Biochemist: The target is a bacterial protein containing a regulator of ribonuclease activity B domain.

Its sequence is: MDNIPNKNITIEQLDEMFSNIAEQGQWDLSQPLLWGYFFTDNDLNKLELAMPKIQAMGYSVVGIFQAEKEDVNEPDLFFLHVEKPEIHDSKSLDKRNDEFYIFAYQNGLDSYDGMDVGPVAQ

The starting nanobody, numbered sequentially along its chain, is: EVKLVESGGGLVQPGGSLRLSCAASGFRFSRYQMGWYRQTPGKQRDLVADIFRTGGTSYGDSVKGRFTISRDNTKNTVYLQMNSLKPEDTAVYYCARFDFDKGLFEIYWGQGTQVTVSS

In silico complex, binder last:
Amino acid sequence: MDNIPNKNITIEQLDEMFSNIAEQGQWDLSQPLLWGYFFTDNDLNKLELAMPKIQAMGYSVVGIFQAEKEDVNEPDLFFLHVEKPEIHDSKSLDKRNDEFYIFAYQNGLDSYDGMDVGPVAQ
Amino acid sequence: EVKLVESGGGLVQPGGSLRLSCAASGFRFSRYQMGWYRQTPGKQRDLVADIFRTGGTSYGDSVKGRFTISRDNTKNTVYLQMNSLKPEDTAVYYCARFDFDKGLFEIYWGQGTQVTVSS
Repeated sequence: MDNIPNKNITIEQLDEMFSNIAEQGQWDLSQPLLWGYFFTDNDLNKLELAMPKIQAMGYSVVGIFQAEKEDVNEPDLFFLHVEKPEIHDSKSLDKRNDEFYIFAYQNGLDSYDGMDVGPVAQ
Repeated sequence: EVKLVESGGGLVQPGGSLRLSCAASGFRFSRYQMGWYRQTPGKQRDLVADIFRTGGTSYGDSVKGRFTISRDNTKNTVYLQMNSLKPEDTAVYYCARFDFDKGLFEIYWGQGTQVTVSS
């Protein structure tokens, strides 16, 4: 049984995302692009403990940042931002997302929050 | 209400400099990748530069080395420093907020500011 814990982003949503990137983003999807991946937790220490593990998997750590609160009484929320130059289509990104949903679960993180993409810096 | 308001455009001679600002409101600015696009009449908007949530940047080939994108999360503002301006940089420049929420890519646009480079 291939159940992916807490999976939220579907392949149908990724198909639409890639269509919109091709139409508006203008990045060349056939070349490596810089893909960012985001994990969240209310406990900064959990993200710090996960950081070397994802580095060992071949990802660069951009950093950990705290989400801005609209109300001072909101709980703290932190993001671990990692990145890697990759080539993706919706199928390969869906597979990558599955790996990160599993990673978040295995490391006790609240969630894998998703991805973004931009051109590789030269 | 989400708002992106560009400023700093104008007329400048070749070789000159301009700094564009984009004041953002109505959303959690620090959560979003931001960018600058430009458009000349009759053409599609072209990506000039973008800046990720944590400050990583990228640039289009024609502006690399001349333009610098930056952000100040305490002022909810993204900047474009444009140096060594050329006539081909003449365009309307748009601030952009990139949305990747729920596996969708969408762009929210500002109103634009005109940059004209001519002698």

All structures and binding outcomes here are computed predictions, not measurements.

The first step changes binder Thr54 to Asn and Phe100 to Ile. Thr54 touches target Phe65 and hydrogen-bonds to His81, while Phe100 rests against target Trp27, Asp116 and Val117. Where does this variant land relative to the start?

Structural biologist: Far below it, with no reliable predicted binding arrangement. Losing either the aromatic ring or threonine's fit could be responsible.

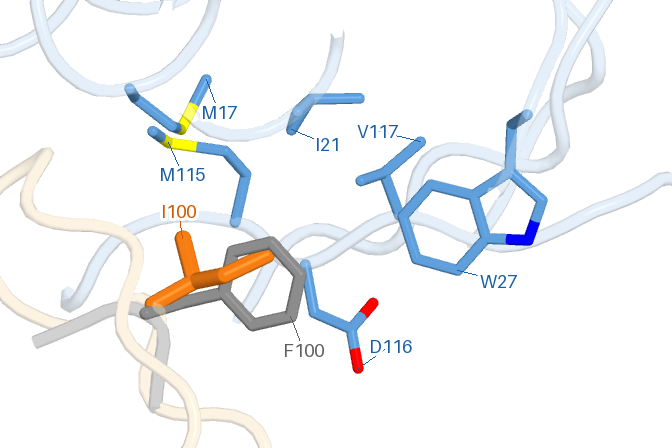
Phe100 to Ile, with the old side chain gray, the new one orange, and target residues including Trp27, Asp116 and Val117 blue. Dashes in these pictures mark polar contacts in a single prediction; the discussion ignores those that don't recur across predictions.

Biochemist: How does binding shift with Arg53 to Tyr and Phe98 to Ile? The originals contact target Phe38 and Trp27, respectively.

Structural biologist: Predicted binding shifts sharply downward, and the binder's placement becomes uncertain. Neither change can be blamed alone, and the start remains the running best.

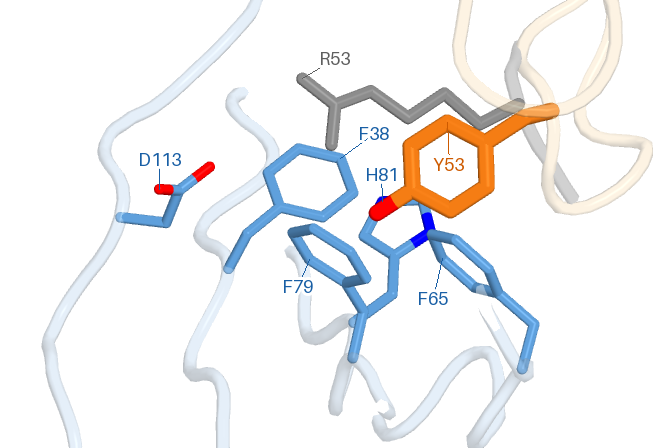
Arg53 to Tyr, overlaid on the earlier pose, near target Phe38, Phe65 and His81.

Biochemist: Binder Ser30, in CDR1, has no consistent target contact. Is the effect of Ser30 to His positive, negative or null?

Structural biologist: Negative, in the prediction. No dependable complex emerges, and the contacts don't explain why.

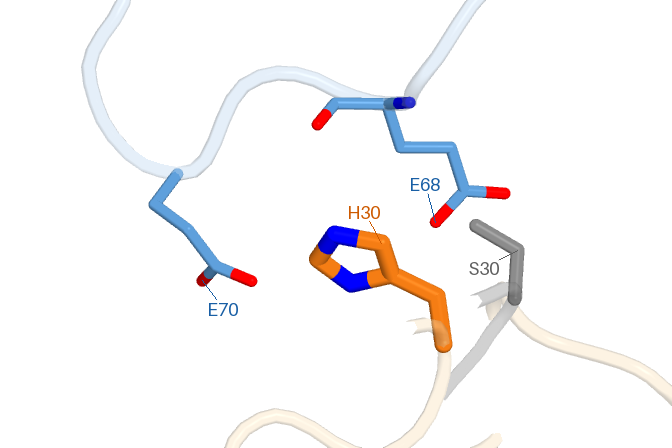
Ser30 to His, with target Glu68 and Glu70.

Biochemist: Do Arg28 to Thr and Arg53 to Tyr reduce the binder's hold? Arg28 forms a salt bridge with target Glu70, and Arg53 lies against target Phe38.

Structural biologist: No, the predicted hold becomes firmer, making this the running best. Thr28 only grazes target Glu68, but Tyr53 in CDR2 both packs against and hydrogen-bonds to target His81 and Asp116. A ring with a hydroxyl plausibly suits that polar pair, though either change could supply the gain. Since Tyr53 is tolerated here, Phe98 to Ile becomes the likelier cause of the earlier drop.

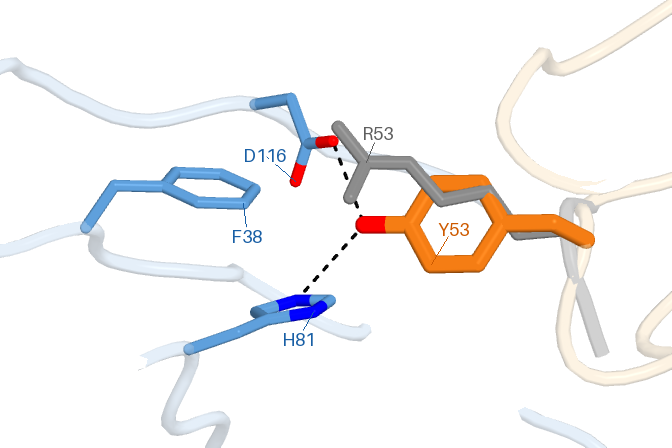
Arg53 to Tyr, with the old binder overlaid on the new pose, beside target Phe38, His81 and Asp116.

Biochemist: In CDR3, Phe100 contacts target Met17, Trp27, Asp116 and Val117, while Phe105 meets target Asn20, Ile21 and Gln24. Are Phe100 to Tyr and Phe105 to Asn predicted to strengthen or weaken binding?

Structural biologist: To weaken it greatly, leaving no trustworthy pose. Both add polarity against a largely hydrophobic patch, which may make burial costly.

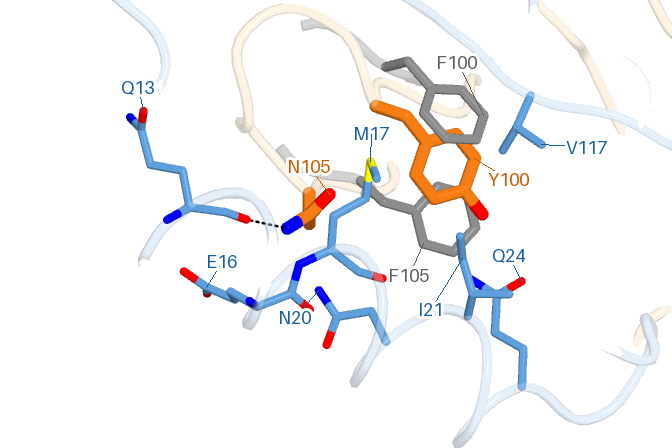
Phe100 to Tyr and Phe105 to Asn, with target Met17, Asn20, Ile21 and Val117.

Biochemist: With Phe52 to Gly and Lys102 to Arg, does the binder hold on as well as before? Phe52 covers target Leu34 and Asp116 through Pro119, and Lys102 forms a salt bridge with target Asp113.

Structural biologist: Yes, and far better in the model, so both join the running best. Gly52 just brushes target Pro119, and Arg102 leans on target Ile9. Elsewhere, binder Gln33 and Tyr37 gain hydrogen bonds to the backbones of target Val117 and Gly25, and binder Arg45 gains a backbone hydrogen bond to target Gln26. Removing the bulky ring may let the binder settle differently, but neither change is tested alone.

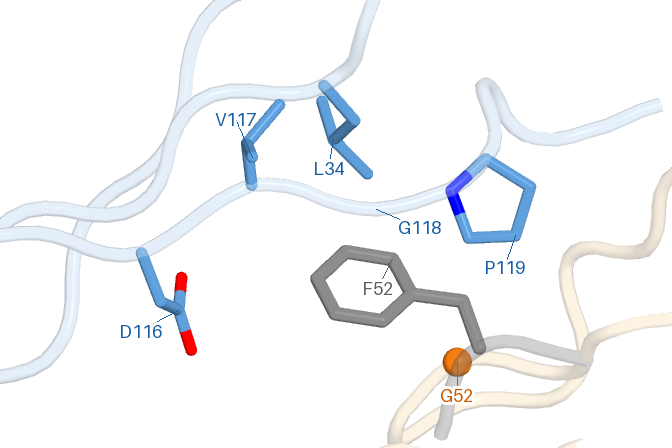
Phe52 to Gly, with target Leu34 and Asp116 through Pro119.

Biochemist: Binder Arg31 rests on target Phe65, and binder Thr57 makes a backbone hydrogen bond to target Gln122. Where do Arg31 to Thr and Thr57 to Arg land relative to the running best?

Structural biologist: Far below it, as predicted. Thr31 scarcely reaches Phe65, and Arg57 only skims target Pro119, Val120 and Gln122. Either diminished contact could matter.

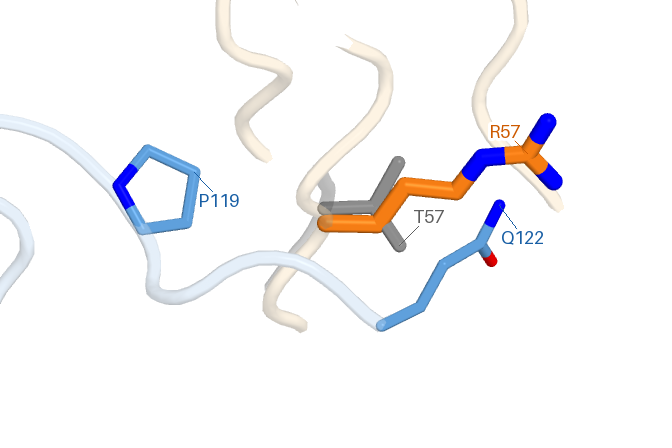
Thr57 to Arg, with target Pro119 and Gln122.

Biochemist: How does binding shift with Gln33 to Met and Ser58 to Leu? Gln33 hydrogen-bonds to the target backbone at Val117, and Ser58 hardly meets target Pro119.

Structural biologist: Modelled binding shifts steeply downward. Met33 lies along target Asp116 through Gly118, and Leu58 against target Trp27 and Pro119, while binder Asp50 loses its Pro119 contact. The added hydrophobic packing may not repay the lost hydrogen bond, or leucine may crowd its neighbours.

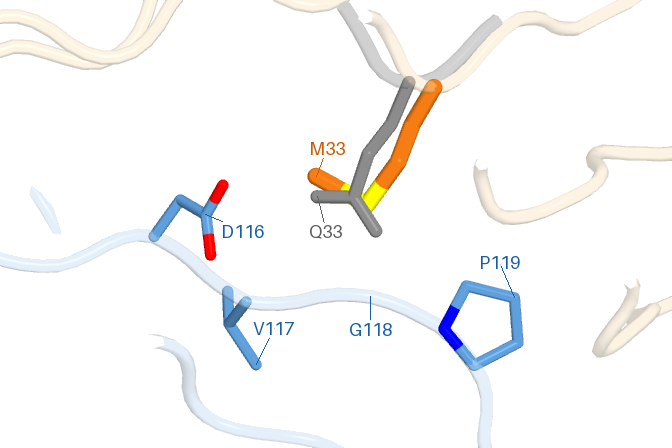
Gln33 to Met, with target Asp116 through Pro119.

Biochemist: Is the effect of Arg31 to Tyr, at the contact with target Phe65, positive, negative or null?

Structural biologist: Negative for predicted affinity. Tyr31 keeps that contact and adds a hydrogen bond to the backbone of target Gln66, so the contacts don't account for the decline.

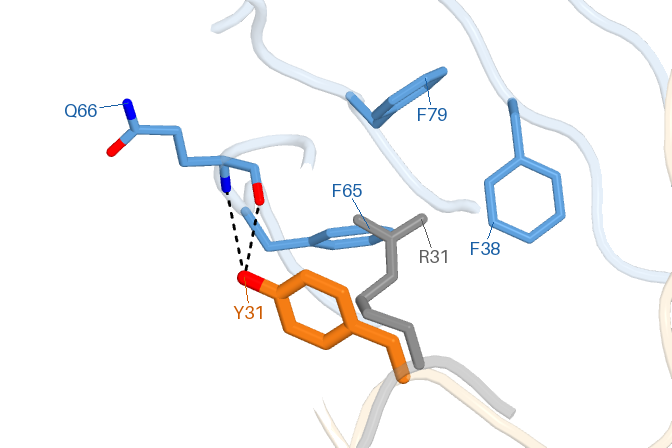
Arg31 to Tyr, with target Phe65 and Gln66.

Biochemist: Do Ile51 to Leu and Phe98 to Trp reduce the hold? Ile51 has marginal contact with target Pro119, and Phe98 sits against target Trp27.

Structural biologist: Yes, the expected hold is much reduced, with no convincing docked arrangement. Tryptophan may be too large beside Trp27, although Leu51 could also disturb CDR2.

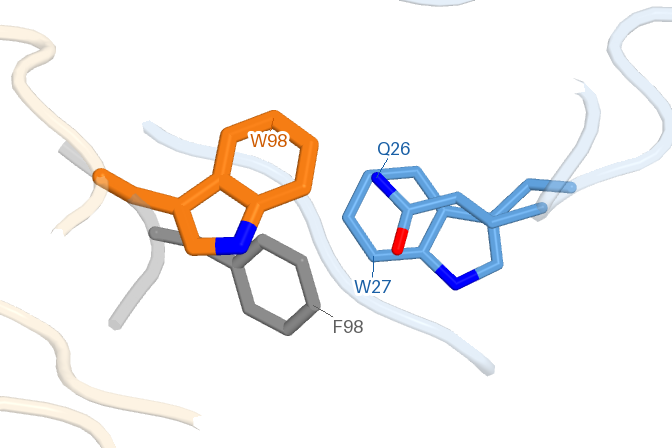
Phe98 to Trp, with target Gln26 and Trp27.

Biochemist: Are Tyr53 to Asn and Phe105 to Gly predicted to strengthen or weaken binding? Tyr53 engages target His81 and Asp116, and Phe105 now spans target Asn20, Ile21, Gly25 and Trp27.

Structural biologist: To weaken it severely, and the binder cannot be reliably placed. Removing rings from two separate patches probably sacrifices too much packing, though their shares are unknown.

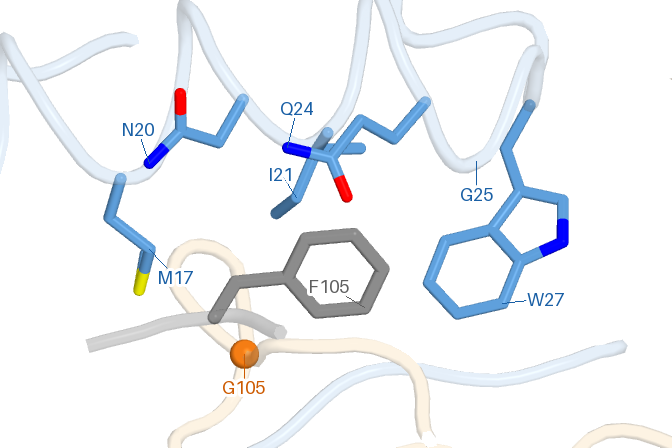
Phe105 to Gly, overlaid on the earlier pose, with target Asn20, Ile21, Gly25 and Trp27.

Biochemist: Back at the contact with target Phe65, does the Arg31 to Trp variant hold on as well as the running best?

Structural biologist: No, its computed hold is far poorer. Trp31 spreads over target Phe65, Gln66 and Ala67, but binder Leu47 loses a backbone hydrogen bond to target Gln26. Given the threonine and tyrosine variants too, this site may prefer arginine's flexible reach or its charge.

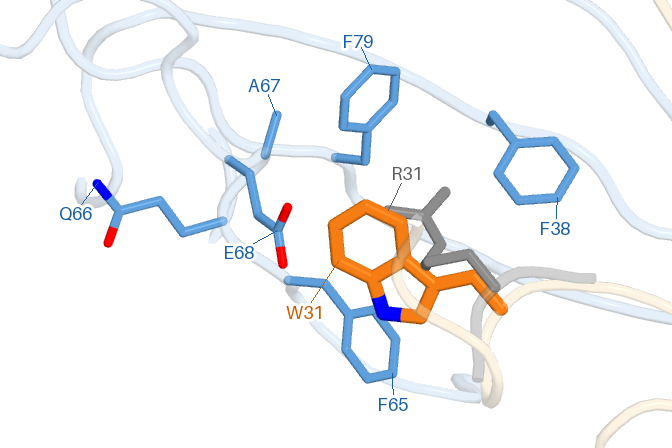
Arg31 to Trp, with target Phe65, Gln66 and Ala67.

Biochemist: Where does Phe98 to Asn alone land, replacing the ring against target Trp27?

Structural biologist: Far below the running best, without a credible predicted complex. This step isolates position 98. Together with the isoleucine and tryptophan variants, it suggests that Trp27 favors a nonpolar partner of phenylalanine's size and shape.

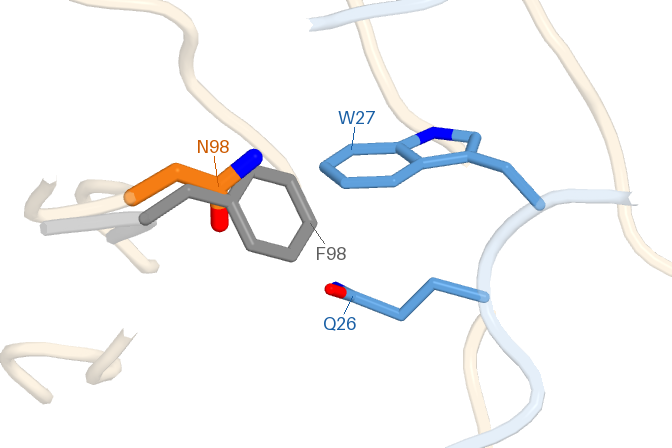
Phe98 to Asn, with target Gln26 and Trp27.

Biochemist: How does binding shift with Gln33 to Asn, which shortens the side chain bonded to the backbone of target Val117?

Structural biologist: Upward in the prediction, and this becomes the running best. Asn33 keeps the bond, and binder Tyr53 regains a hydrogen bond to target His81. Unlike methionine, the shorter amide preserves the polar interaction, perhaps while letting the neighbouring loop fit better.

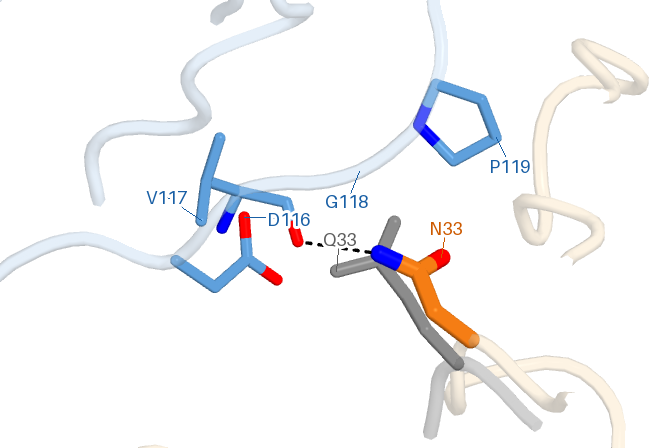
Gln33 to Asn, with target Asp116 through Pro119.

Biochemist: Binder Gly56, in CDR2, lightly touches target Pro119, Val120 and Ala121. Is the effect of Gly56 to Lys positive, negative or null?

Structural biologist: Strongly negative for modelled binding. Lys56 rests on Ala121, while binder Tyr53 loses its packing against target Asp116. The loop may need glycine's small size or backbone freedom to position Tyr53.

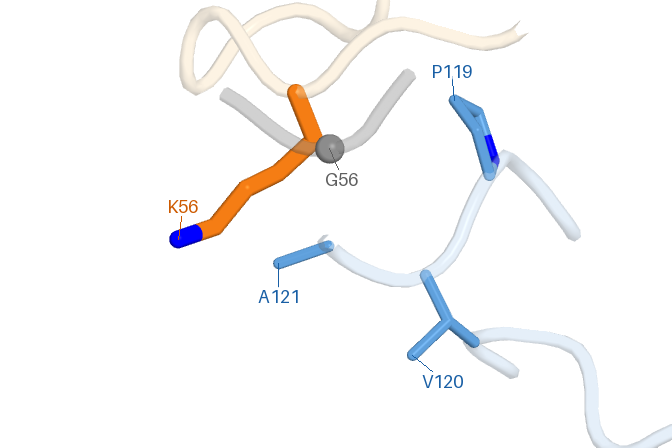
Gly56 to Lys, with target Pro119, Val120 and Ala121.

Biochemist: Which design is best overall?

Structural biologist: The one carrying Arg28 to Thr, Gln33 to Asn, Phe52 to Gly, Arg53 to Tyr and Lys102 to Arg. It is predicted to bind far better than the start, with a confidently modelled interface.

Its sequence is: EVKLVESGGGLVQPGGSLRLSCAASGFTFSRYNMGWYRQTPGKQRDLVADIGYTGGTSYGDSVKGRFTISRDNTKNTVYLQMNSLKPEDTAVYYCARFDFDRGLFEIYWGQGTQVTVSS

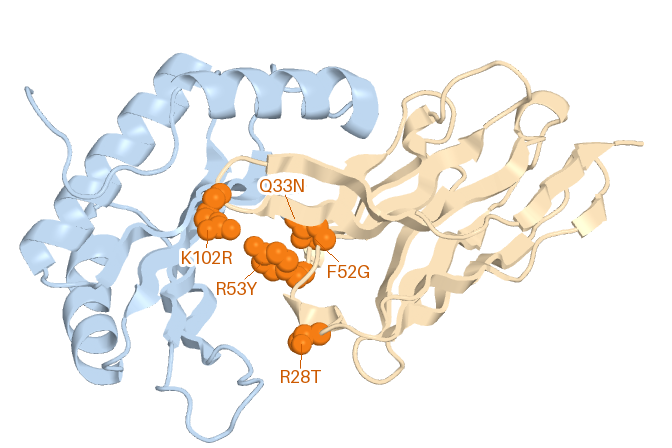
The whole final complex, with the target pale blue, the binder pale orange, and side chains that differ from the start as orange spheres.

Biochemist: What does this target want from a binder?

Structural biologist: The predictions favor phenylalanines at binder positions 98, 100 and 105, gathered around target Trp27, Met17 and Ile21. The evidence is cleanest for Phe98, since the others change only in pairs. They also favor Tyr53 facing target His81 and Asp116, a short amide at 33 bonding to the target's Val117 backbone, arginine at 31 against target Phe65, and glycine at 56. Gly52 and Arg102 are favored together, as is Thr28 alongside Tyr53. Framework residues Tyr37, Arg45 and Leu47 add hydrogen bonds at target Gly25 and Gln26.

The predictions argue against resizing the CDR3 rings or making them polar, placing histidine at 30 or aromatics at 31, and putting lysine at 56. Extra contact at one position is no guarantee of improvement, particularly when an existing hydrogen bond or packing contact is lost.